The target is hydrogenase 3 maturation endopeptidase HyCI, from bacteria.

Target sequence: MIDFDSLLKGKTVVVGIGNPLREDDYIGCYIAENLKDTVVSFNVEVNPEVFIDDIVNENPDTIIIFDAADFGGRPGEVRLIEEGNIDRFTLSSHTIPISFFIHLLKMKTSADIYIIGIQPESTGYREGLSGIVRKTGVDILKRIKKSIKQ

Starting minibinder sequence: MSKYERVFFAIIAALDDFEDELAGTPMGEEARELVAELKRFARETLARGDVEFKTAEDRERFQRLALRLLALVEEAERRQ

Predicted structure:
């Protein structure tokens, strides 16, 4: 179980990666979009490389990246993904590898970087989150908003 | 500037940053060659007016080369 109180240290930026046209692969984007009134967040879709300077220019202490990840968990399961596993677990629609994106961030900021994966139920070519993954997304939003409002 | 121009321009800038990181290391020559090849892919896609690589195969080749470049950076860091 992820403890957002311990992760959300200092100025936090949220990055949502995903594909709006691929069911649960949208989950990262969904989270970023629904946090825009609460925390600095970027819905980067499948092109995180475009946002590197914008992210760095926020001078964050913490960067939290949300993405759908297939780590063999149950649908809707949430896991902090070790950096060495990110390319193996993430879905492959991005222009550059996510590890490439993370390295570019590390070259330009000393922020702590966390990758949070959400196990999809389905990723067919269709808009909309599955019920299970949508519930997970709503729970994540509630927990982050509660943690920040403190 | 169009959205797809921004994507490929950002990729080219990122490739320059990786090449600069490897400058003066034993990996610098291979890095320069990889960056040149990756830039060729990106610029050709942009010149055709495409918003993405023409095929999934081209995207996968681009990603494999980009991961090779990252591996060179990691090797250089280990030799520090």
């Amino acid at each position: 179980m992820i403890d957002f109180d311990s992760l959300l240290k200092g100025k936090t930026v949220v990055v949502g990666i995903g594909n709006p046209l691929r069911e649960d692969d949208y989950i990262g984007c969904y989270i970023a979009e629904n946090l825009k009134d609460t925390v600095v967040s970027f819905n980067v879709e499948v092109n995180p490389e475009v946002f590197i300077d914008d992210i760095v220019n926020e001078n964050p202490d913490t960067i939290i990246i949300f993405d759908a990840a297939d780590f063999g968990g149950r649908p809707g399961e949430v896991r902090l993904i070790e950096e060495g596993n990110i390319d193996r677990f993430t879905l492959s629609s991005h222009t550059i590898p996510i590890s490439f994106f993370i390295h570019l961030l590390k070259m330009k900021t000393s922020a702590d970087i966390y990758i949070i994966g959400i196990q999809p139920e389905s990723t067919g070519y269709r808009e909309g989150l599955s019920g299970i993954v949508r519930k997970t997304g709503v729970d994540i939003l509630k927990r982050i908003k509660k943690s920040i409002k403190q | 500037m169009s959205k797809y121009e921004r994507v490929f321009f950002a990729i080219i800038a990122a490739l320059d940053d990786f090449e600069d990181e490897l400058a003066g290391t034993p990996m610098g020559e291979e890095a320069r060659e990889l960056v040149a090849e990756l830039k060729r892919f990106a610029r050709e896609t942009l010149a055709r007016g495409d918003v993405e690589f023409k095929t999934a195969e081209d995207r996968e080749r681009f990603q494999r080369l980009a991961l090779r470049l990252l591996a060179l950076v990691e090797e250089a860091e280990r030799r520090q």

All structures here, and the effect of every edit, are computed predictions rather than measurements.

The first step pairs A14M with F53S. The binder's Ala14, in helix 1, rests on target Leu104, while its loop residue Phe53 grazes target Thr95. This variant is predicted to bind more weakly than the starting design, which remains the current lead. Met14 reaches target Ile96 and Phe100 as well as Leu104, so touching more residues does not guarantee a gain. Methionine may crowd the site, or the lost ring may matter; the step cannot separate the two.

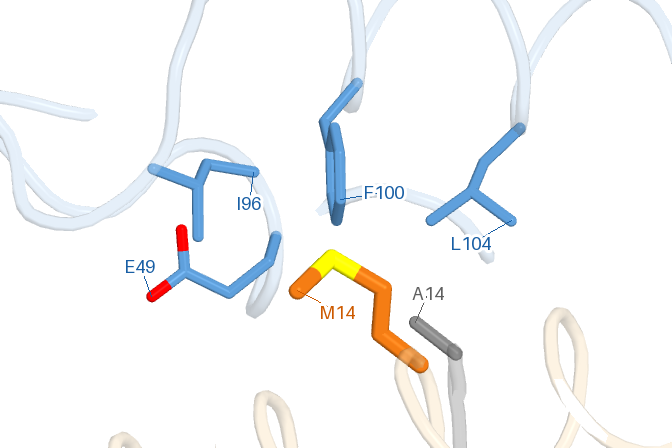
A14M beside target Glu49, Ile96, Phe100 and Leu104, with the old side chain gray, the new one orange and target residues blue. Each close-up shows one of several predicted models, with close polar atoms joined by dashes; only those that persist from model to model count as bonds in the text.

Next comes I11V in helix 1, where isoleucine lies against target Glu49, Thr95 and Ile96. Carrying I11V, the binder improves in predicted binding and becomes the current lead. Valine keeps only the Glu49 contact, but binder Glu52 now meets target Val46, and binder Phe53 settles on target Thr95. Trimming one carbon may let the loop sit closer.

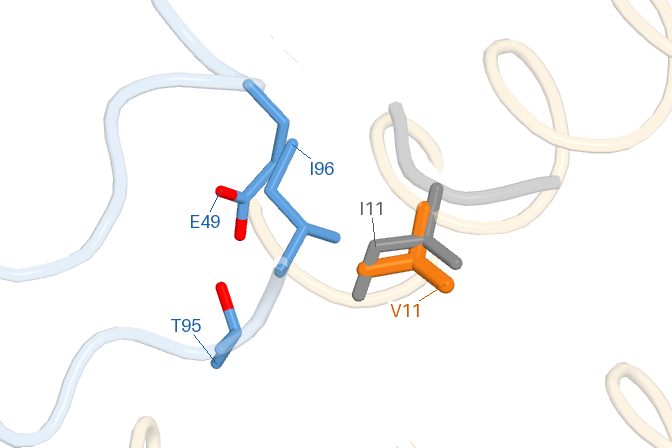
I11V with target Glu49, Thr95 and Ile96.

A14G removes the methyl group that the binder places on target Leu104. Its predicted standing is below the current lead. Glycine only brushes Leu104, and its flexibility tends to destabilize helices; either effect could contribute.

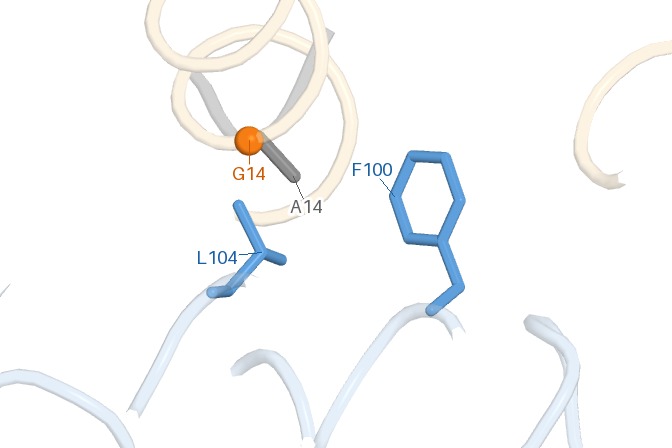
A14G near target Phe100 and Leu104.

In helix 3, L70F replaces a leucine that sits against target Ser99 and His103. The binder with L70F is expected to fall far short of the current lead. The ring contacts target Ser99 and Phe100, and binder Glu21 loses its hydrogen bond to target His103. Binder Val11 also shifts from target Glu49 to Ile96 and Phe100. Such distant changes suggest that the bulky ring disturbs how the whole binder sits.

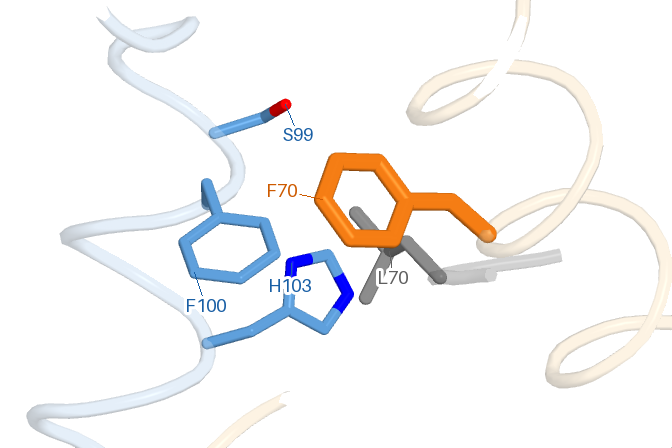
L70F among target Ser99, Phe100 and His103.

L70M puts a flexible, unbranched chain in place of the same leucine, on target Ser99 and His103. This variant is predicted to show weaker binding than the current lead. Methionine touches target Phe100 and His103, while the salt bridge from binder Lys3 to target Glu45 and the contact from binder Arg59 to target Ser93 are among those lost. Hydrophobicity alone seems insufficient here, and leucine's shape probably matters.

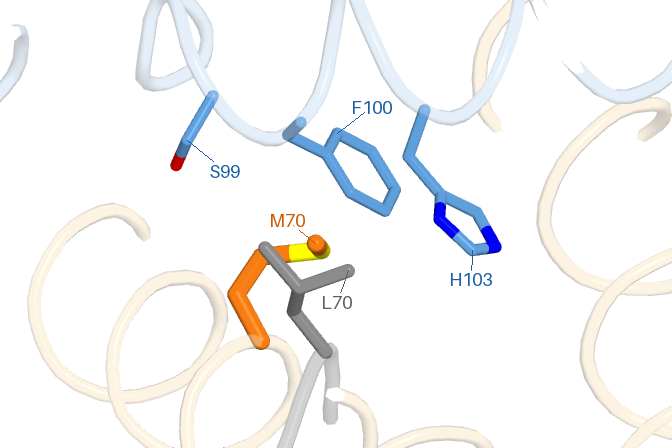
L70M with target Ser99, Phe100 and His103.

The next step combines K54F and V73A. The binder's loop residue Lys54 has no lasting contact with the target, and its Val73, in helix 3, leans on target His103. With both edits, the binder gains in computed binding, and both are carried forward. Phe54 lies on target Thr95, Ala73 only skims His103, and binder Leu70 adds target Phe100. The ring may anchor the loop while the smaller alanine lets helix 3 settle, but neither edit can be credited alone.

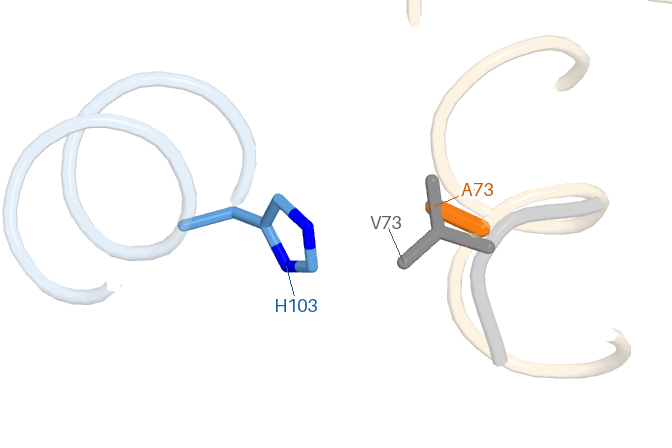
V73A beside target His103.

V11I and E21F both fall in helix 1. Binder Val11 touches target Glu49, while binder Glu21 hydrogen-bonds to target His103 and lies against both it and Met107. The pair's predicted standing is about level with the current lead, which is kept. Ile11 meets target Thr95, Phe21 retains only Met107, and binder Glu77 now hydrogen-bonds to His103. That replacement bond may offset the lost one, although the two edits could also be masking each other.

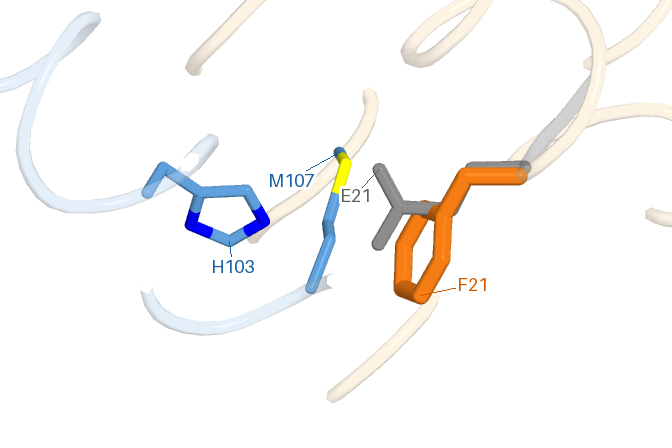
E21F with target His103 and Met107.

R59P changes a helix 3 arginine that rests on target Ser93. The binder with R59P is modelled as underperforming the current lead. Proline makes no stable target contact, and binder Gln63 loses target Ile96, although binder Phe54 picks up target His94. Losing arginine's reach is a plausible cause, and proline may also distort the backbone.

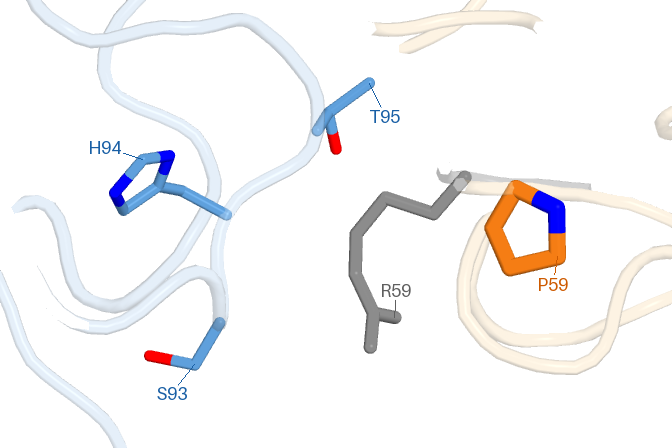
R59P near target Ser93, His94 and Thr95.

R59E reverses the charge of that same residue beside target Ser93. The R59E variant is expected to bind less well than the current lead. Glutamate forms a hydrogen bond to Ser93, yet binder Gln63 again loses target Ile96. Since both replacements share this loss, arginine may help hold this part of helix 3 against the target loop.

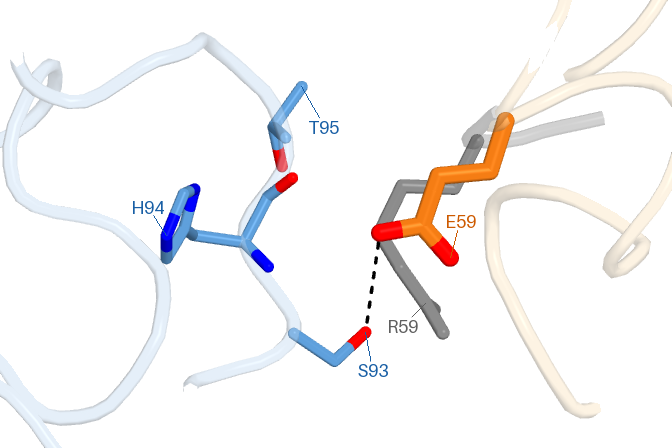
R59E near target Ser93, His94 and Thr95.

F62D and A66I come together in helix 3. Binder Phe62 lightly touches target Thr95 and Ile96, and binder Ala66 sits on target Pro97 and Phe100. Carrying the pair, the binder is severely impaired in predicted binding relative to the current lead. Asp62 makes no lasting contact. Ile66 adds target Ile96, but binder Gln63 loses that residue, and binder Phe18 loses target Leu104 and Met107. Isoleucine may wedge the surfaces apart, or a charge may be costly where a nonpolar ring used to sit.

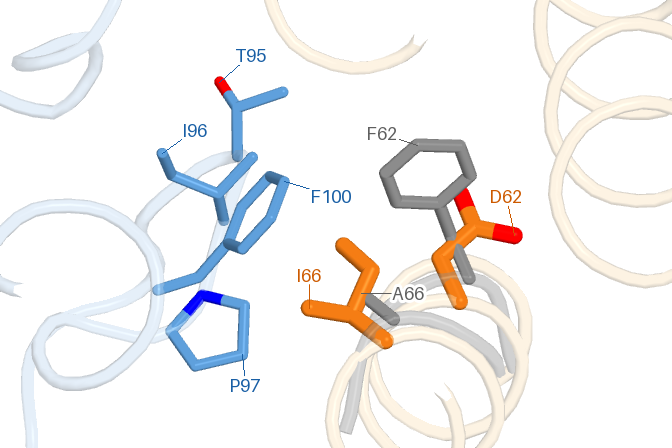
A66I and F62D with target Thr95, Ile96, Pro97 and Phe100.

F18V shrinks a helix 1 residue that spans target Phe100, His103, Leu104 and Met107. Its computed standing is roughly that of the current lead, so Phe18 stays. Valine keeps only Phe100, and binder Glu21 lies less closely against His103. The contacts do not explain why so much can be lost at so little cost.

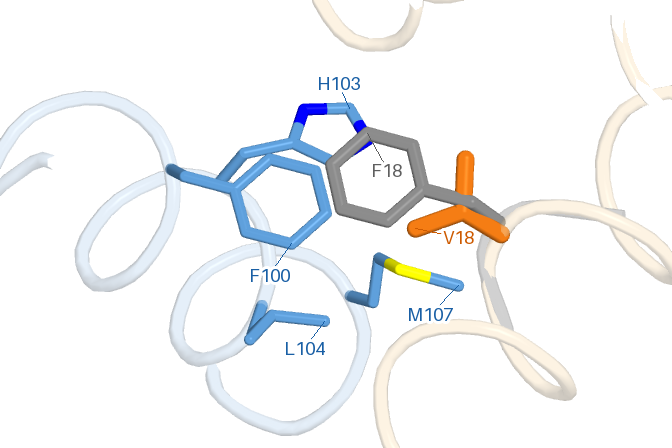
F18V facing target Phe100, His103, Leu104 and Met107.

E21N shortens the binder residue that hydrogen-bonds to target His103 and touches Met107, and in the same step L67R replaces a helix 3 leucine on target Pro97. The binder with these edits is predicted to trail the current lead. Arg67 keeps Pro97 and forms a salt bridge with target Asp87, while Asn21 holds only Met107. Exposed salt bridges often contribute little, so this one may not repay the loss at His103, though either edit could be responsible.

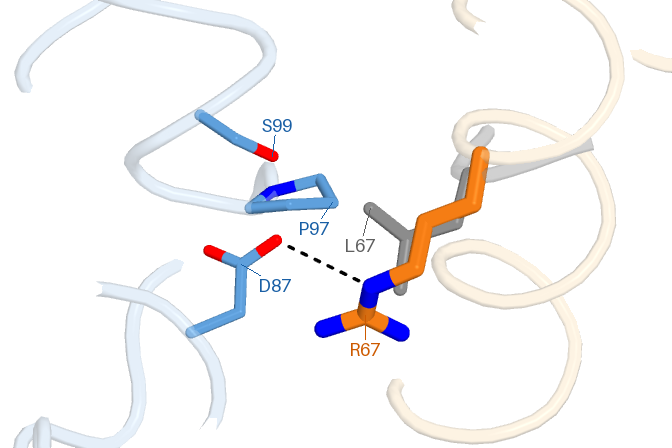
L67R with target Asp87, Pro97 and Ser99.

L70P returns to the binder leucine that now covers target Ser99, Phe100 and His103. The variant is expected to show weaker binding than the current lead. Proline keeps Ser99 and Phe100 but misses His103, and binder Phe18 comes away from target Leu104 and Met107. Proline lacks both leucine's reach and a backbone hydrogen bond donor, so it probably alters the helix as well as the fit.

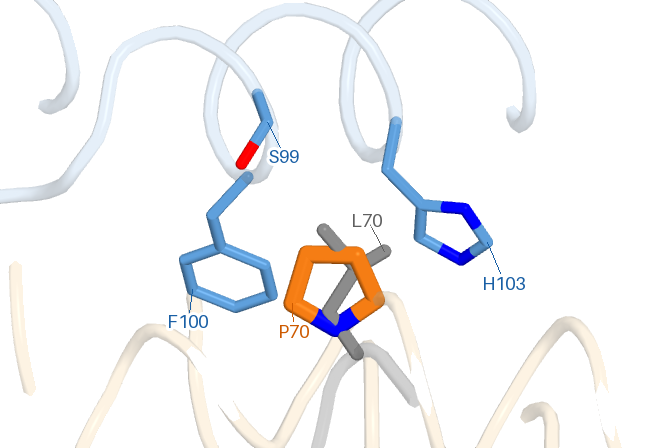
L70P among target Ser99, Phe100 and His103.

A14G now appears together with E77A. Binder Ala14 still rests on target Leu104, and binder Glu77, late in helix 3, grazes target His103. Carrying both edits, the binder is essentially unchanged in predicted binding, and the current lead stands. Gly14 hardly reaches Leu104, Ala77 has no steady partner, and binder Leu70 loses target Phe100. Glycine alone was unfavorable earlier, so either alanine at 77 compensates, perhaps by stabilizing its helix, or the edits adopted since make glycine easier to tolerate.

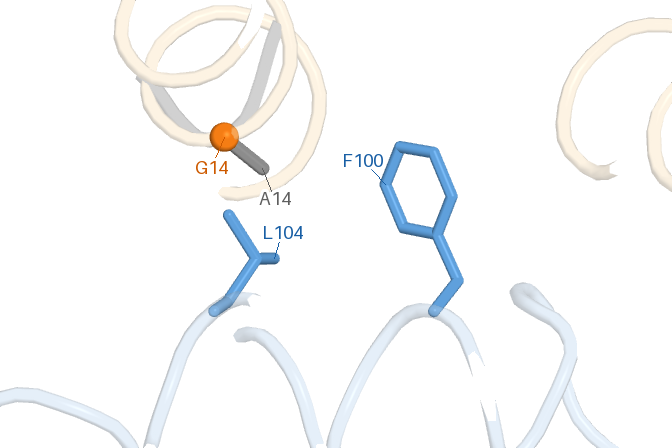
A14G beside target Phe100 and Leu104.

L15H and F18L alter neighboring turns of helix 1. Binder Leu15 just reaches target Phe100, while binder Phe18 covers target Phe100, His103, Leu104 and Met107. The pair's predicted standing is far below the current lead. The variant cannot be placed reliably on the target, so its contacts are unknown. Because valine is tolerated at 18, suspicion falls on polar histidine in a possibly buried site, but this step does not isolate it.

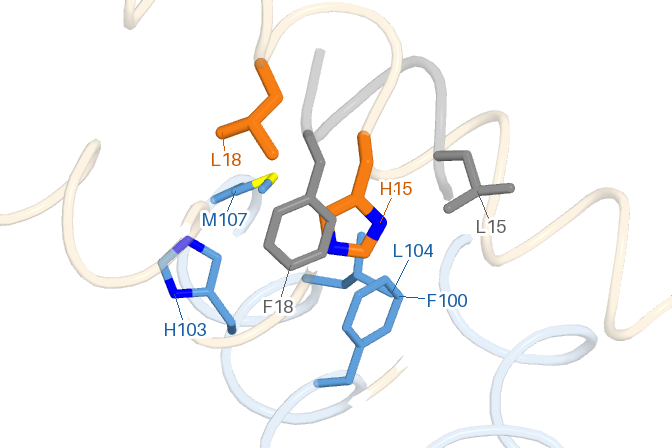
F18L and L15H, overlaid on the earlier design's pose, with target Phe100, His103, Leu104 and Met107.

L70Y puts tyrosine where the binder's leucine meets target Ser99, Phe100 and His103. The binder with L70Y is predicted to underperform the current lead by a wide margin. Tyrosine retains only His103. Every replacement tried here fares worse than leucine, and the two aromatic ones cost most, suggesting a site with little room for a large, rigid ring.

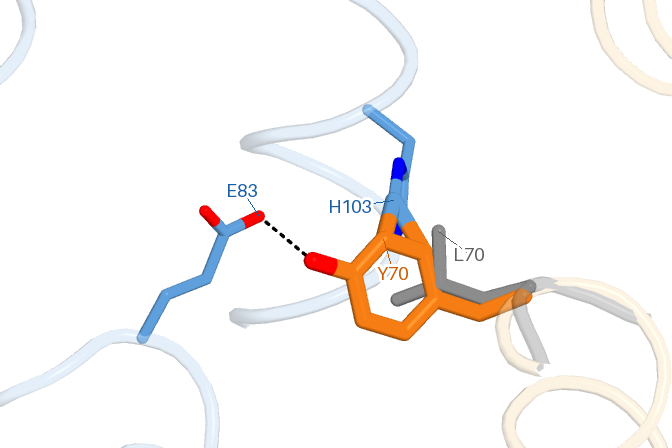
L70Y with target Glu83 and His103, the old binder overlaid on the new pose.

L38M, in helix 2, is paired with E74L, in helix 3. Neither original residue is in steady contact with the target. This variant is expected to bind more strongly than the current lead, and takes its place. Met38 remains off the interface and Leu74 only brushes target His103, so the contacts offer little explanation. Better packing within the binder, or a less polar rim near His103, is possible.

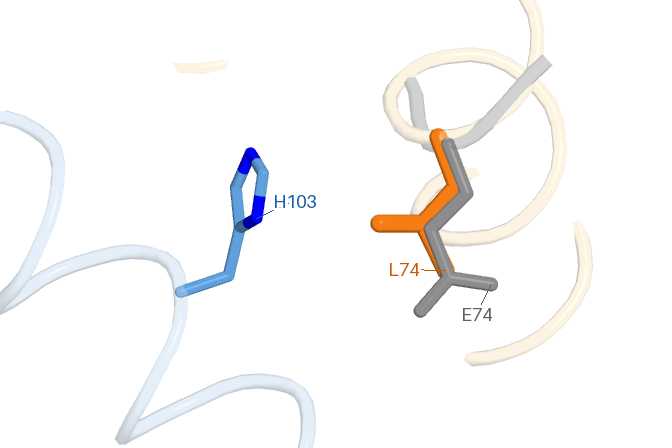
E74L beside target His103.

F53Y changes a loop residue that now has no lasting target contact. It comes with Q63N, at a helix 3 glutamine that hydrogen-bonds to the backbone of target His94 and lies on target Ile96 and Pro97. With these edits, the binder is impaired in computed binding relative to the current lead. Tyr53 finds no stable partner, and Asn63 keeps only Pro97. Asparagine is one carbon shorter and probably cannot reach the backbone, although a cost from tyrosine is not excluded.

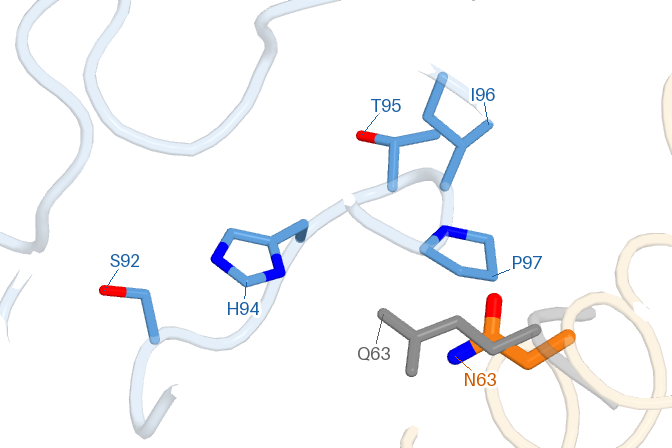
Q63N with target Ser92, His94, Thr95, Ile96 and Pro97.

E21Q is combined with G28R. Binder Glu21 hydrogen-bonds to target His103 and touches target Met107, while binder Gly28, in helix 2, has no steady target contact. Their predicted standing is on par with the current lead, and neither is adopted. Gln21 preserves both interactions, and Arg28 stays off the interface. The hydrogen bond apparently does not require a negative charge.

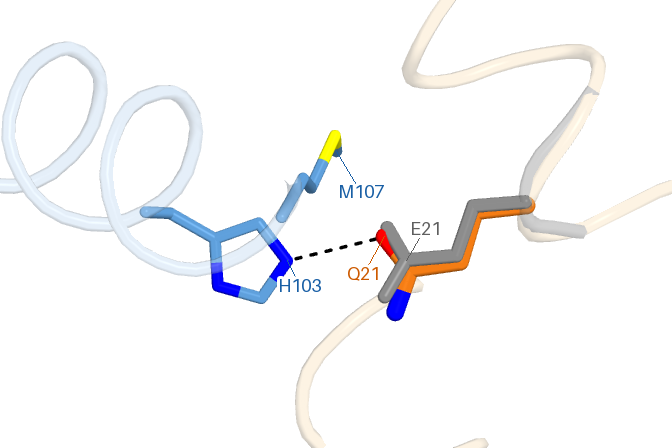
E21Q with target His103 and Met107.

The best design overall carries I11V, L38M, K54F, V73A and E74L, and its predicted binding is far better than the start's, with a confidently modelled interface.

Final sequence: MSKYERVFFAVIAALDDFEDELAGTPMGEEARELVAEMKRFARETLARGDVEFFTAEDRERFQRLALRLLALALEAERRQ

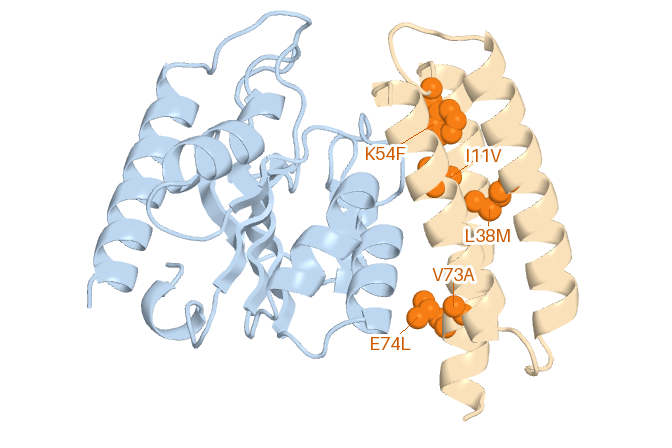
The final complex, with the target pale blue, the binder pale orange and side chains that differ from the start as orange spheres.

The predictions favor a binder that lays two helices over the target's largely nonpolar surface at Pro97, Phe100, His103, Leu104 and Met107, using side chains that fit without crowding. On the binder's helix 3, the clearest preference is leucine at 70, accompanied by Leu67, Leu69 and small alanines at 66 and 73. On helix 1, they favor valine at 11 and keeping alanine at 14. Position 18 accepts phenylalanine or valine, and glutamate or glutamine at 21 can reach target His103. Binder Val7 and Ala10, and the salt bridge from binder Asp17 to target Lys108, also belong to the interface but are untested.

For the target loop from Ser93 to Pro97, the favored binder offers a long arginine at 59, a glutamine at 63 that reaches the backbone, and phenylalanine at 54, though the evidence for the last two comes from paired edits. The predictions argue most strongly against aromatic rings at 70, aspartate at 62 combined with isoleucine at 66, and histidine at 15 combined with leucine at 18. They also disfavor proline at 59 or 70. Above all, they favor preserving the overall fit, since a new hydrogen bond or salt bridge need not repay the contacts lost in making it.